# Designing a minibinder against a Bradyrhizobium aminotransferase

The surface covered by the binder was a largely nonpolar patch of helices, loops and a short stretch of strand, with charged residues around it. It belongs to a class I/II-fold, pyridoxal phosphate-dependent aminotransferase from Bradyrhizobium.

Target sequence: MLTGDQSFVGETVATYRARRDRTLARINAIPGLSCRPPDGAFYLYVNCAGLIGRMTLAGTRLESDSDVVMHLLEAAGVAVVQGTAYGLSPFFRASIATSQSALDEGTDRIARAVAELR

Starting binder, 75 residues: GNYDNYYLIGGPEYDPDDPESIKEAKEELAKMPKKDLKIIFENLSKLEKRKSEPSKPLIELIKLIQKFIDAAPDQ

Structure prediction before any mutation:
Amino acid sequence: MLTGDQSFVGETVATYRARRDRTLARINAIPGLSCRPPDGAFYLYVNCAGLIGRMTLAGTRLESDSDVVMHLLEAAGVAVVQGTAYGLSPFFRASIATSQSALDEGTDRIARAVAELR
Amino acid sequence: GNYDNYYLIGGPEYDPDDPESIKEAKEELAKMPKKDLKIIFENLSKLEKRKSEPSKPLIELIKLIQKFIDAAPDQ
């Protein structure tokens, strides 16, 4: 018979590396998105080439990373920066400098907004 | 989406009725280069123009970012 034990409180504390790795894995699980491990501290550069050419429910075709960014803003309420602004097309840049719960909610919203696409 | 808040660049949510949310958003916006602030401002402004009834979080976030753009150095 196993009983509960609260001695593991320290194992639930997220670290920066754990936040990065978890968020990276969650983004890579979204069909049409991919992301390499970052070499910078606070940003993911997410490849969104797999979303180019897809259609929103309203009938708008996504033709650029700027269109992807606007779709995420409109459908997910997630504000990210289009990579085209920095010569990195078709990517978008997402911050990971926040809590794990905020990262999980943001990535869940992104996943749902991508799932709407046709 | 029908969301009551916005997440800034995958960061903390912005909720204009929550003082802690406002504080966290200000801390993130203060770290952003002026170019990033302008890009986000332009994207949010495009969204506002598409909506017949823009939400309070959207309107207030646009106003907040404009303040940070106005305060940012020109480099």

All structures and outcomes here came from computational models of the complex, and none were measured.

The binder began with two contact regions. Its N-terminal strand and flanking loops made backbone hydrogen bonds to the target's Gly77, Ala79 and Ser95, while its second helix lay across the target's Met70, Leu73, Val81 and Tyr86. Each round applied several substitutions to the current lead, initially the starting binder.

## The second helix and the N-terminal loop

Round 1, Asp36Tyr + Ile39Ser + Asn43Met, was predicted to be very harmful. The variant could not be placed reliably, so only the old contacts offered clues. Asp36 had formed a salt bridge with the target's Arg93 and a hydrogen bond with its Tyr86, Ile39 had rested on target Val81 and Ala85, and Asn43 had hydrogen-bonded to target Gln82. Losing charge pairing and nonpolar cover together was probably too much.

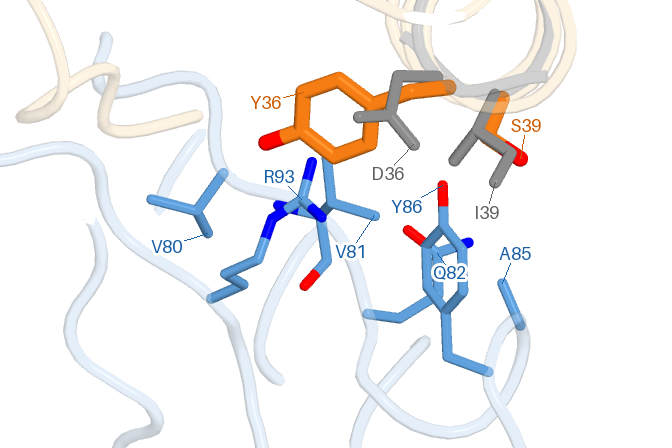
Asp36Tyr and Ile39Ser overlaid on the earlier pose near target Val81, Tyr86 and Arg93, with old side chains gray, new ones orange and target residues blue. These views use one predicted model apiece and draw its polar contacts as dashes; the text goes by what most predictions agree on, which may be fewer bonds.

In round 2, Tyr3Arg + Asp36Asn + Leu44Lys + Arg50Glu was predicted to destabilize the complex severely. Again no trustworthy pose emerged. On the old geometry, Arg3 would have approached the target's Arg109 and Glu50 its Glu74, both like-charge pairings. Asn36 lacked the charge for a salt bridge, and Lys44 put a charge where leucine had touched target Leu73.

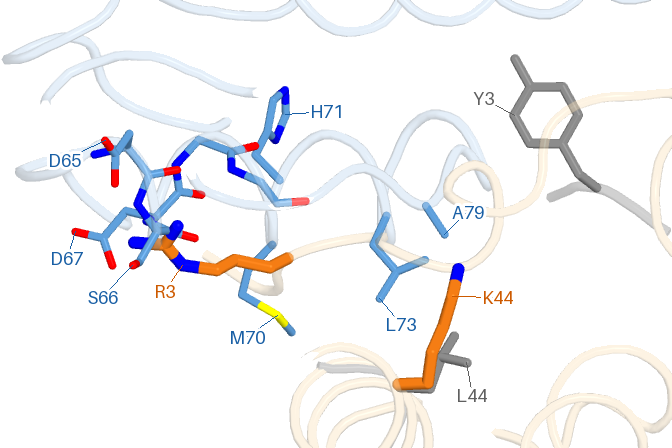
Tyr3Arg and Leu44Lys overlaid on the earlier pose, with target Val69, Met70, Leu73 and Ala79.

Round 3 tried Asp4Ser + Lys38Glu + Phe41Lys + Ala72Lys, which was predicted to be harmless but no improvement. None of these positions held a steady target contact before or after, which probably explains the tolerance, although binder Asn5 lost its backbone hydrogen bond to target Arg109. The current lead stayed unchanged.

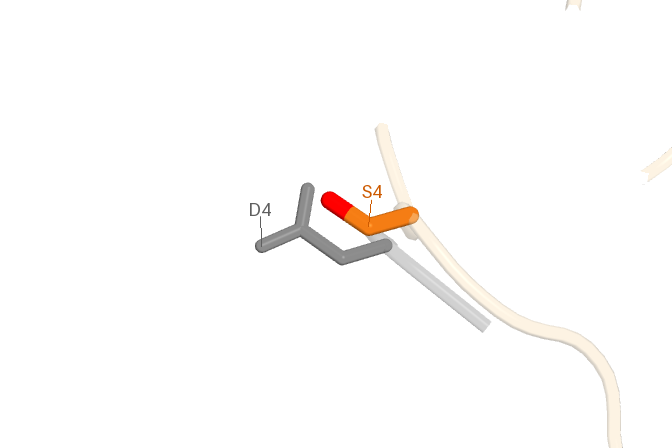
Asp4Ser, with no target residue near enough to draw.

Tyr3Ala + Lys35Met + Asp36Glu + Asn43His, in round 4, was predicted to be harmful. Glu36 preserved the aspartate's contacts, but Ala3 only grazed target Arg109, where tyrosine had covered it along with Ala75 and Ala76. Met35 lost the lysine's hydrogen bond to the target's Ala85 backbone. His43 added packing on target Val69 while giving up the bond to Gln82.

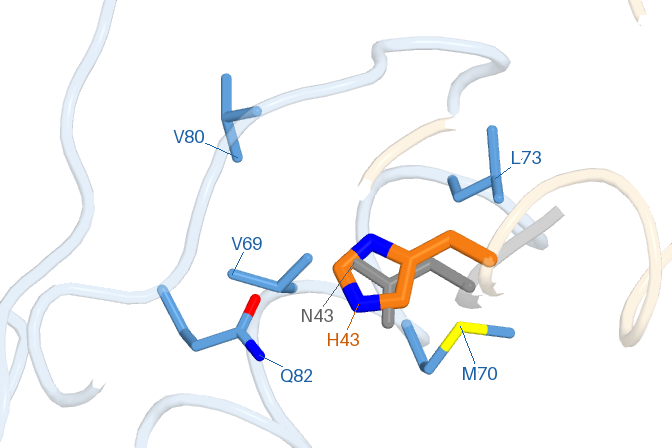
Asn43His beside target Val69, Met70 and Gln82.

The prediction for round 5, Gly1Leu + Tyr3Leu + Asn43Gln + Leu44Ala, was also a destabilized complex. Gln43 kept the bond to target Gln82 and reached the Val80 backbone too. However, Leu1 lost the backbone bond to target Ala75, Leu3 made only glancing contacts, and Ala44 scarcely reached target Leu73. Binder Ile39 and Ile40 also lost packing, so thinner nonpolar contact may have outweighed the added hydrogen bond.

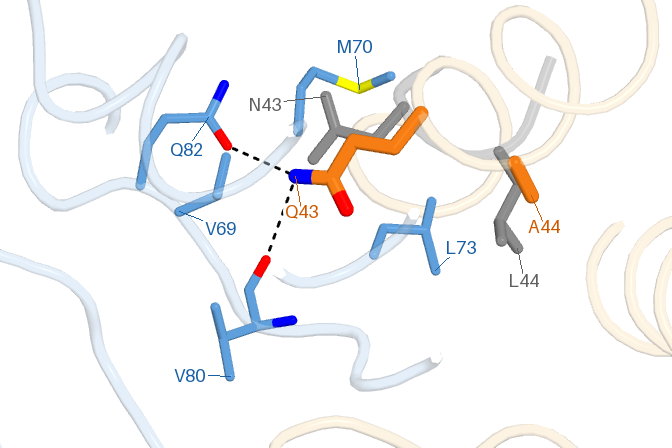
Asn43Gln and Leu44Ala near target Leu73, Val80 and Gln82.

## Around the target's Arg93 and Tyr86

Round 6 brought Tyr3Glu + Asn5Thr + Ile9Lys + Arg50Pro and was predicted to be harmful. Ile9 had nestled against the target's Val80, Ala94 and Ser95. Lysine kept only the Ser95 packing, lost the backbone bond to that residue, and brought a positive charge close to target Arg93. Glu3 lost contact, Thr5 lost the hydrogen bonds to target Arg109, and Pro50 removed the salt bridge to target Glu74.

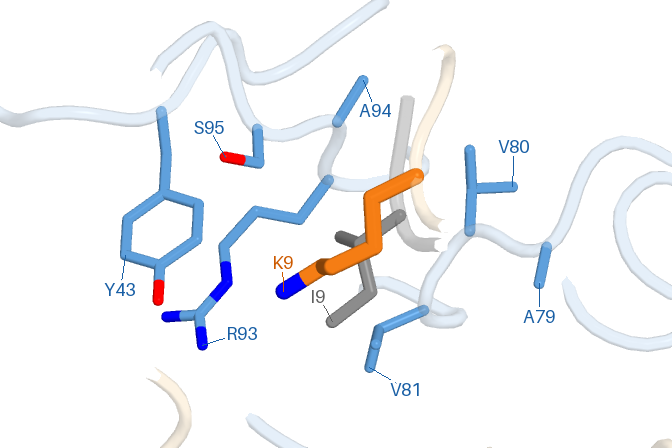
Ile9Lys among target Val80, Arg93, Ala94 and Ser95.

Glu28Leu + Lys35Glu + Asn43Leu followed in round 7 and was predicted to destabilize the complex. Position 28 was marginal with either side chain. Glu35 lost the lysine's hold on the target's Ala85 and Tyr86, and Leu43 exchanged target Met70 and Gln82 for packing on Val69. Both lysine and asparagine had donor groups that their replacements lacked, a plausible source of the loss.

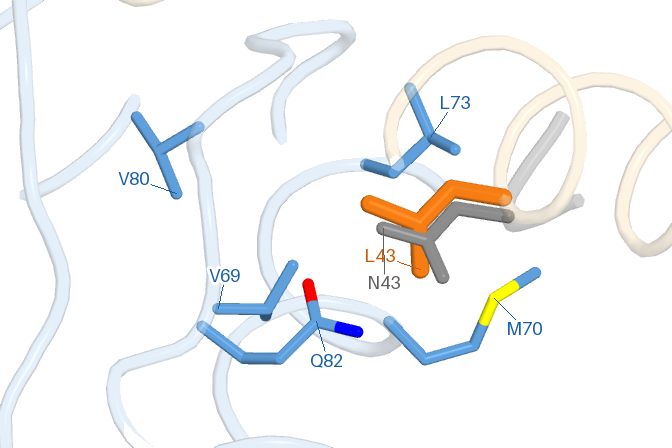
Asn43Leu with target Val69, Met70 and Gln82.

For round 8, Asp36Ser + Leu44Tyr + Lys46Ile, the predicted harm was large. Short, neutral Ser36 engaged neither Tyr86 nor Arg93 on the target, and the binder shifted. Tyr44 touched target Ala79 as well as Leu73, and Ile46 stayed on target Met70. The lost salt bridge was the clearest suspect, though the bulkier tyrosine could also have displaced the helix.

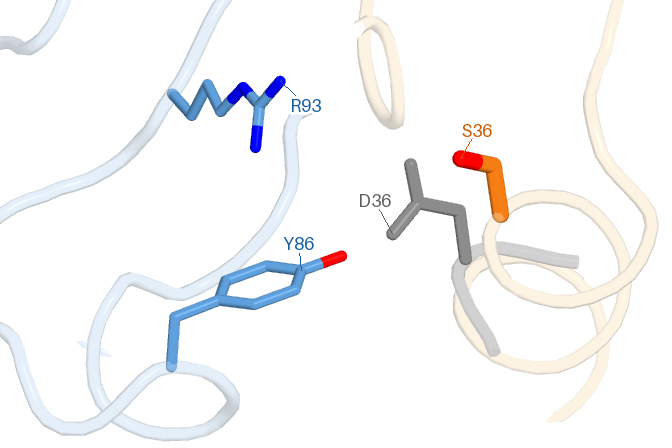
Asp36Ser facing target Tyr86 and Arg93.

## The N-terminal strand and its neighbors

Round 9, Tyr7Phe + Leu8Met + Ile9Arg + Asn43Glu, was predicted to be strongly destabilizing and left the pose uncertain. Tyr7 had lain against the target's Val78, Ala102, Glu105 and Arg109, and phenylalanine would have retained its ring. Leu8 had hardly touched the target. Arg9 seemed a likelier problem, since lysine there had approached target Arg93, but Glu43 also added a charge beside target Met70.

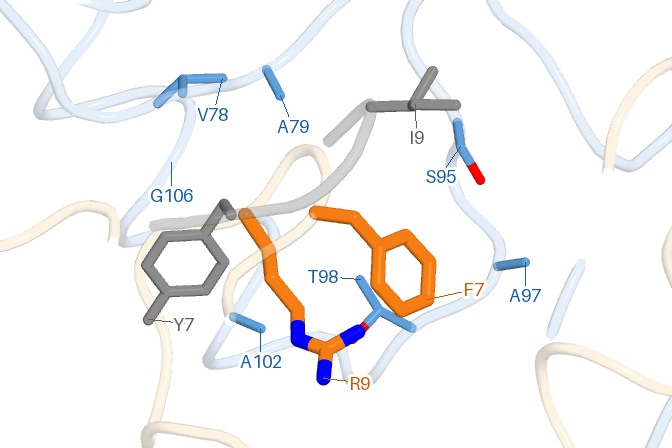
Tyr7Phe and Ile9Arg with target Val78, Ala79, Ser95 and Ala102.

Leu8Ala + Lys35Leu + Lys46Trp + Leu47Asn made up round 10 and was predicted to be very harmful. Leu35 only brushed the target's Ala85 and Tyr86. Asn47 kept target Leu73 but lost Glu74, and Trp46 reached nothing beyond target Met70. Ala8 made no contact, and neighboring binder Ile9 lost its backbone bond to target Ala79, suggesting that both strand and helix had loosened.

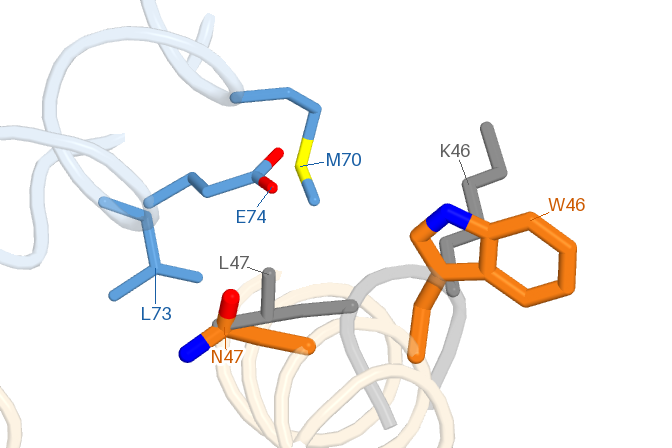
Leu47Asn and Lys46Trp over target Met70, Leu73 and Glu74.

Round 11 introduced Tyr3Leu + Gly10Met + Arg50Lys, which was predicted to be helpful and became the current lead. Gly10, with no side chain, had only skimmed the surface. Methionine reached into a mostly nonpolar pocket formed by the target's Ala94, Leu103, Thr107 and Ile110. Lys50 preserved the salt bridge to target Glu74, while Leu3 packed only on target Ala76. Filling the pocket was the likeliest benefit, although it was not tested alone.

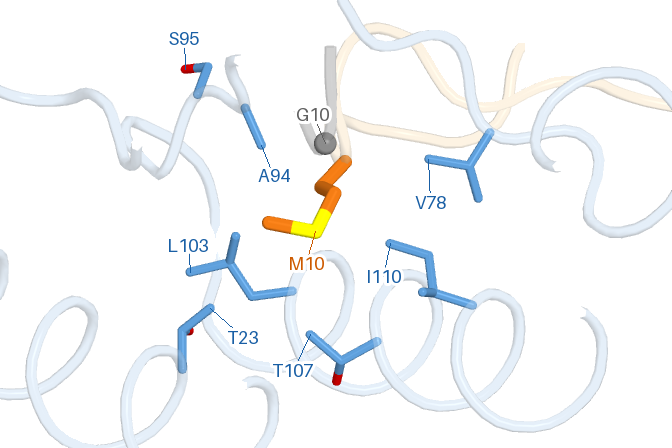
Gly10Met with target Ala94, Leu103, Thr107 and Ile110.

In round 12, Ile9Ser + Met10Leu + Asp36Asn + Leu44Pro was predicted to destabilize the complex greatly. No dependable pose was found, so leucine's fit in the pocket remained unknown. Ser9 removed nonpolar bulk beside target Ala94, Asn36 removed the charge facing target Arg93, and Pro44 probably distorted the helix over target Leu73.

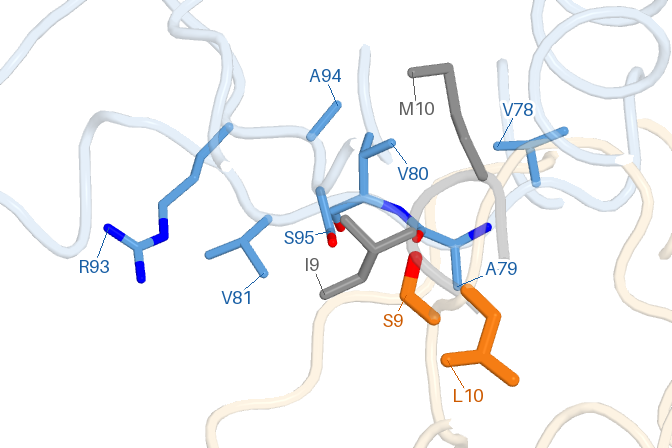
Met10Leu and Ile9Ser overlaid on the earlier pose, near target Val80, Ala94 and Ser95.

Asn2Ile + Leu3Tyr + Ile9Val + Pro12Val, tried in round 13, was predicted to stabilize the complex, and all four were carried into the current lead. The restored Tyr3 packed on target Arg109 again, and Val12 rested on target Thr98, which proline had only grazed. Smaller Val9 lost packing on target Ala94 but regained the backbone bond to Ser95. Binder Met10 exchanged target Leu103 for Ile27 and Gly106, while Ile2 made no steady contact. The valines, which suit extended backbones, may have helped seat this segment.

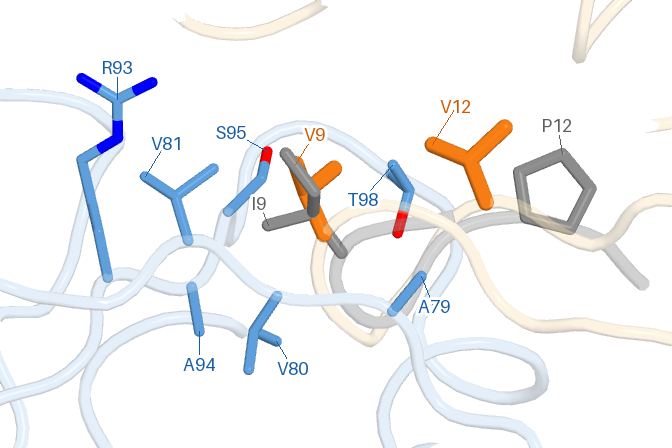
Ile9Val and Pro12Val with target Ala79, Ser95 and Thr98.

## The target's Ala94 pocket and Arg109 flank

Round 14, Tyr3Phe + Tyr7Glu + Met10Lys + Leu44Met, was predicted to do major harm. The binder moved, and Lys10 made no steady contact, consistent with the cost of burying a charge. Glu7 formed a salt bridge with target Arg109 but lost the tyrosine's packing and its backbone bonds to target Gly77 and Ala79. Phe3 barely met the surface, while Met44 stayed on target Leu73.

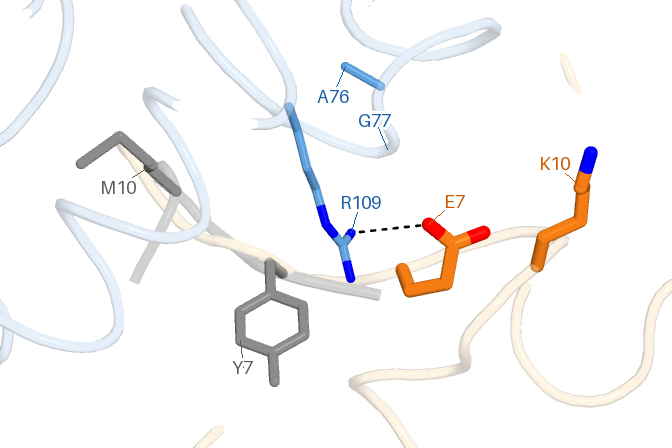
Met10Lys and Tyr7Glu, with the old binder overlaid on the new pose near target Ala76, Gly77 and Arg109.

Round 15 combined Leu8Trp + Val9Ile + Met10Glu + Lys50Tyr and was predicted to be harmless overall, leaving the current lead in place. The strand appeared to slip by one residue. Trp8 took over Tyr7's backbone bonds to target Gly77 and Ala79 and packed on target Val78, Val80 and Gly106. Ile9 moved onto target Ala79. Glu10 sat outside the pocket, bonding to the target backbone and pairing with target Arg93. These gains seemingly offset the vacated pocket and the salt bridge lost with Tyr50.

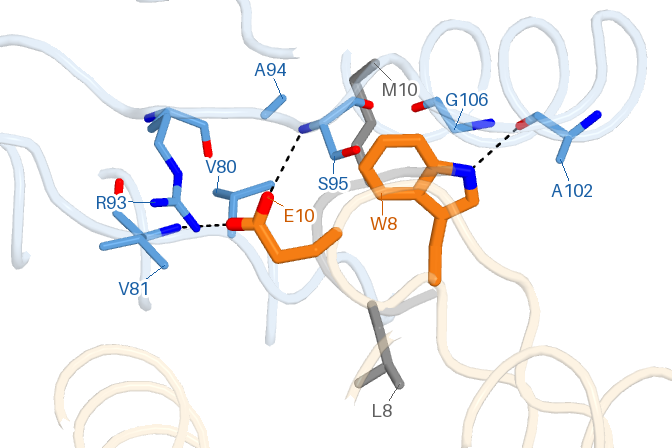
Met10Glu and Leu8Trp, with the old binder overlaid on the new pose near target Val80, Arg93, Ser95 and Gly106.

With Tyr6Leu + Met10Asn + Val12Gln + Asn43Val, round 16 was predicted to be severely destabilizing. Its pose was too uncertain to read. Leu6 removed the ring that had covered the target's Leu73 and Gly77, and polar side chains replaced those packed in the pocket and on target Thr98. Val43 could not have kept the hydrogen bond to target Gln82.

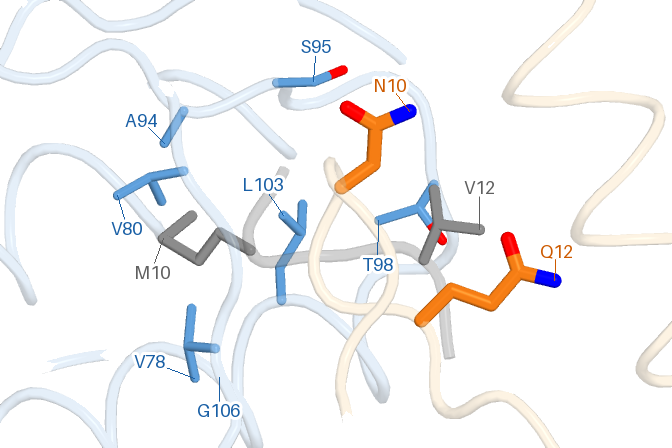
Met10Asn and Val12Gln with target Ala94, Thr98, Leu103 and Gly106.

## The Met70 edge and the strand pairing

Leu8Ile + Lys46Arg + Glu48Lys, in round 17, was predicted to be harmless, with no gain to carry forward. Ile8 brushed target Ala79 just as leucine had, Arg46 kept the packing on target Met70, and position 48 remained out of contact. The only charge reversal thus fell away from the interface.

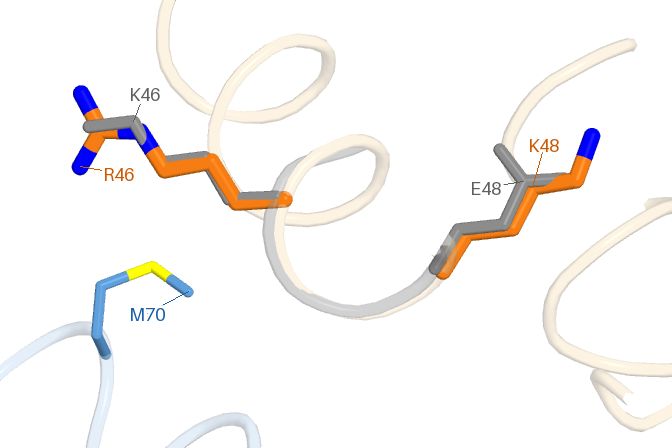
Lys46Arg against target Met70.

Round 18, Tyr7Asp + Glu28Gln + Asp36Leu + Lys46Asn, was predicted to be highly harmful. Like glutamate earlier, Asp7 paired with target Arg109 but lost the ring's broad packing, as well as the backbone bond to target Ala79. Leu36 retained only target Val81, losing Tyr86 and Arg93. Asn46 hardly reached target Met70, and Gln28 stayed clear of the surface. One new salt bridge apparently could not repay losses on both strand and helix.

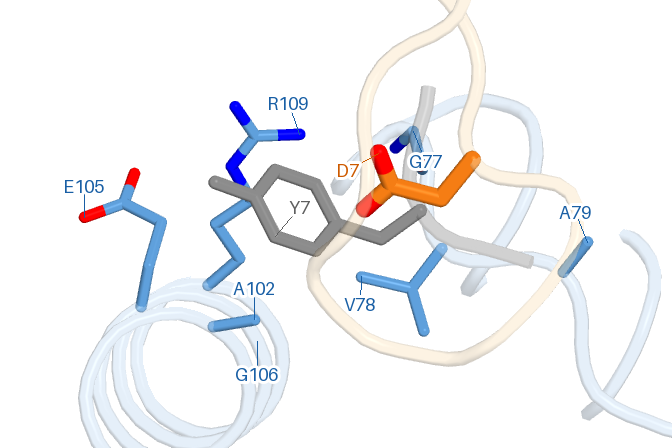
Tyr7Asp with target Val78, Ala79, Glu105 and Arg109.

In round 19, Tyr7Trp + Leu8Phe + Ile40Phe + Leu47Met was predicted to destabilize the complex sharply. The strand again seemed to slip: Phe8 took the backbone bonds to target Gly77 and Ala79, Trp7 moved onto target Leu73, and binder Asn5 lost its bonds to target Arg109. Phe40 spread from target Val81 onto Ala79 and Val80, and Met47 kept the leucine's contacts. The contacts did not clearly explain why this fared so much worse than round 15.

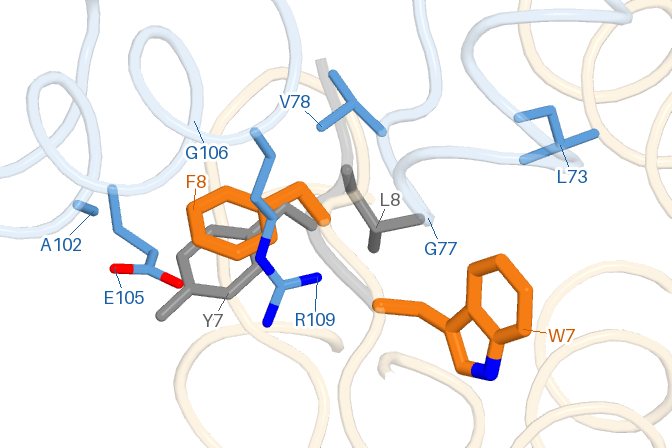
Tyr7Trp and Leu8Phe, with the old binder overlaid on the new pose near target Leu73, Gly77, Ala102 and Arg109.

## What this surface wants from a binder

The best design came from round 13 and differed from the start by Asn2Ile + Ile9Val + Gly10Met + Pro12Val + Arg50Lys. It was predicted to form a more stable complex than the starting binder, with a confidently modelled interface.

Final sequence: GIYDNYYLVMGVEYDPDDPESIKEAKEELAKMPKKDLKIIFENLSKLEKKKSEPSKPLIELIKLIQKFIDAAPDQ

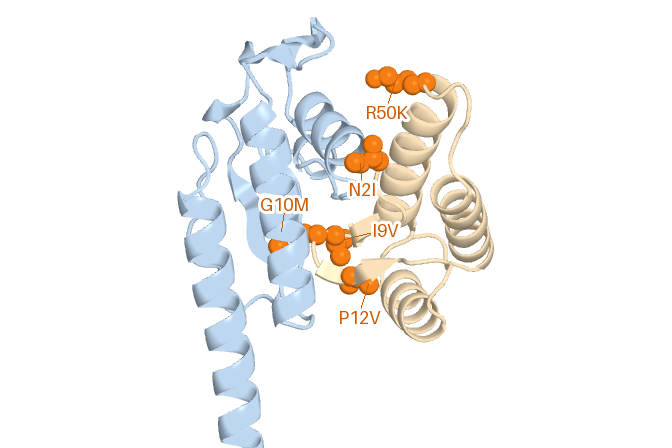
The whole final complex, with the target pale blue, the binder pale orange and side chains that differ from the start as orange spheres.

Because substitutions came in groups, preferences at single positions remain inferences. The predictions favored a strand paired with the target's Gly77, Ala79 and Ser95. On the binder, that meant tyrosines at 6 and 7, a compact nonpolar residue at 9, methionine at 10 in the pocket by target Ala94 and Ile110, and valine at 12. Tyr3 and Asn5 engaged target Arg109, though leucine at 3 appeared in one helpful round.

Along the binder's helix, the predictions favored Lys35 against target Ala85 and Tyr86, an acid at 36 for target Arg93, and Asn43 for target Gln82. They also favored aliphatic residues at 39, 40, 44 and 47 over target Val81 and Leu73, with lysine or arginine at 46 and 50 facing target Met70 and Glu74.

They disfavored neutralizing binder position 36, placing a positive charge at 9 or 10, trading the ring at 7 for an acid, and putting charge or proline at 44. Aromatics at 8 and glutamate at 10 appeared only with a rearranged strand and brought no predicted gain. The most room for variation lay at noncontacting positions such as 4, 38, 41, 48 and 72.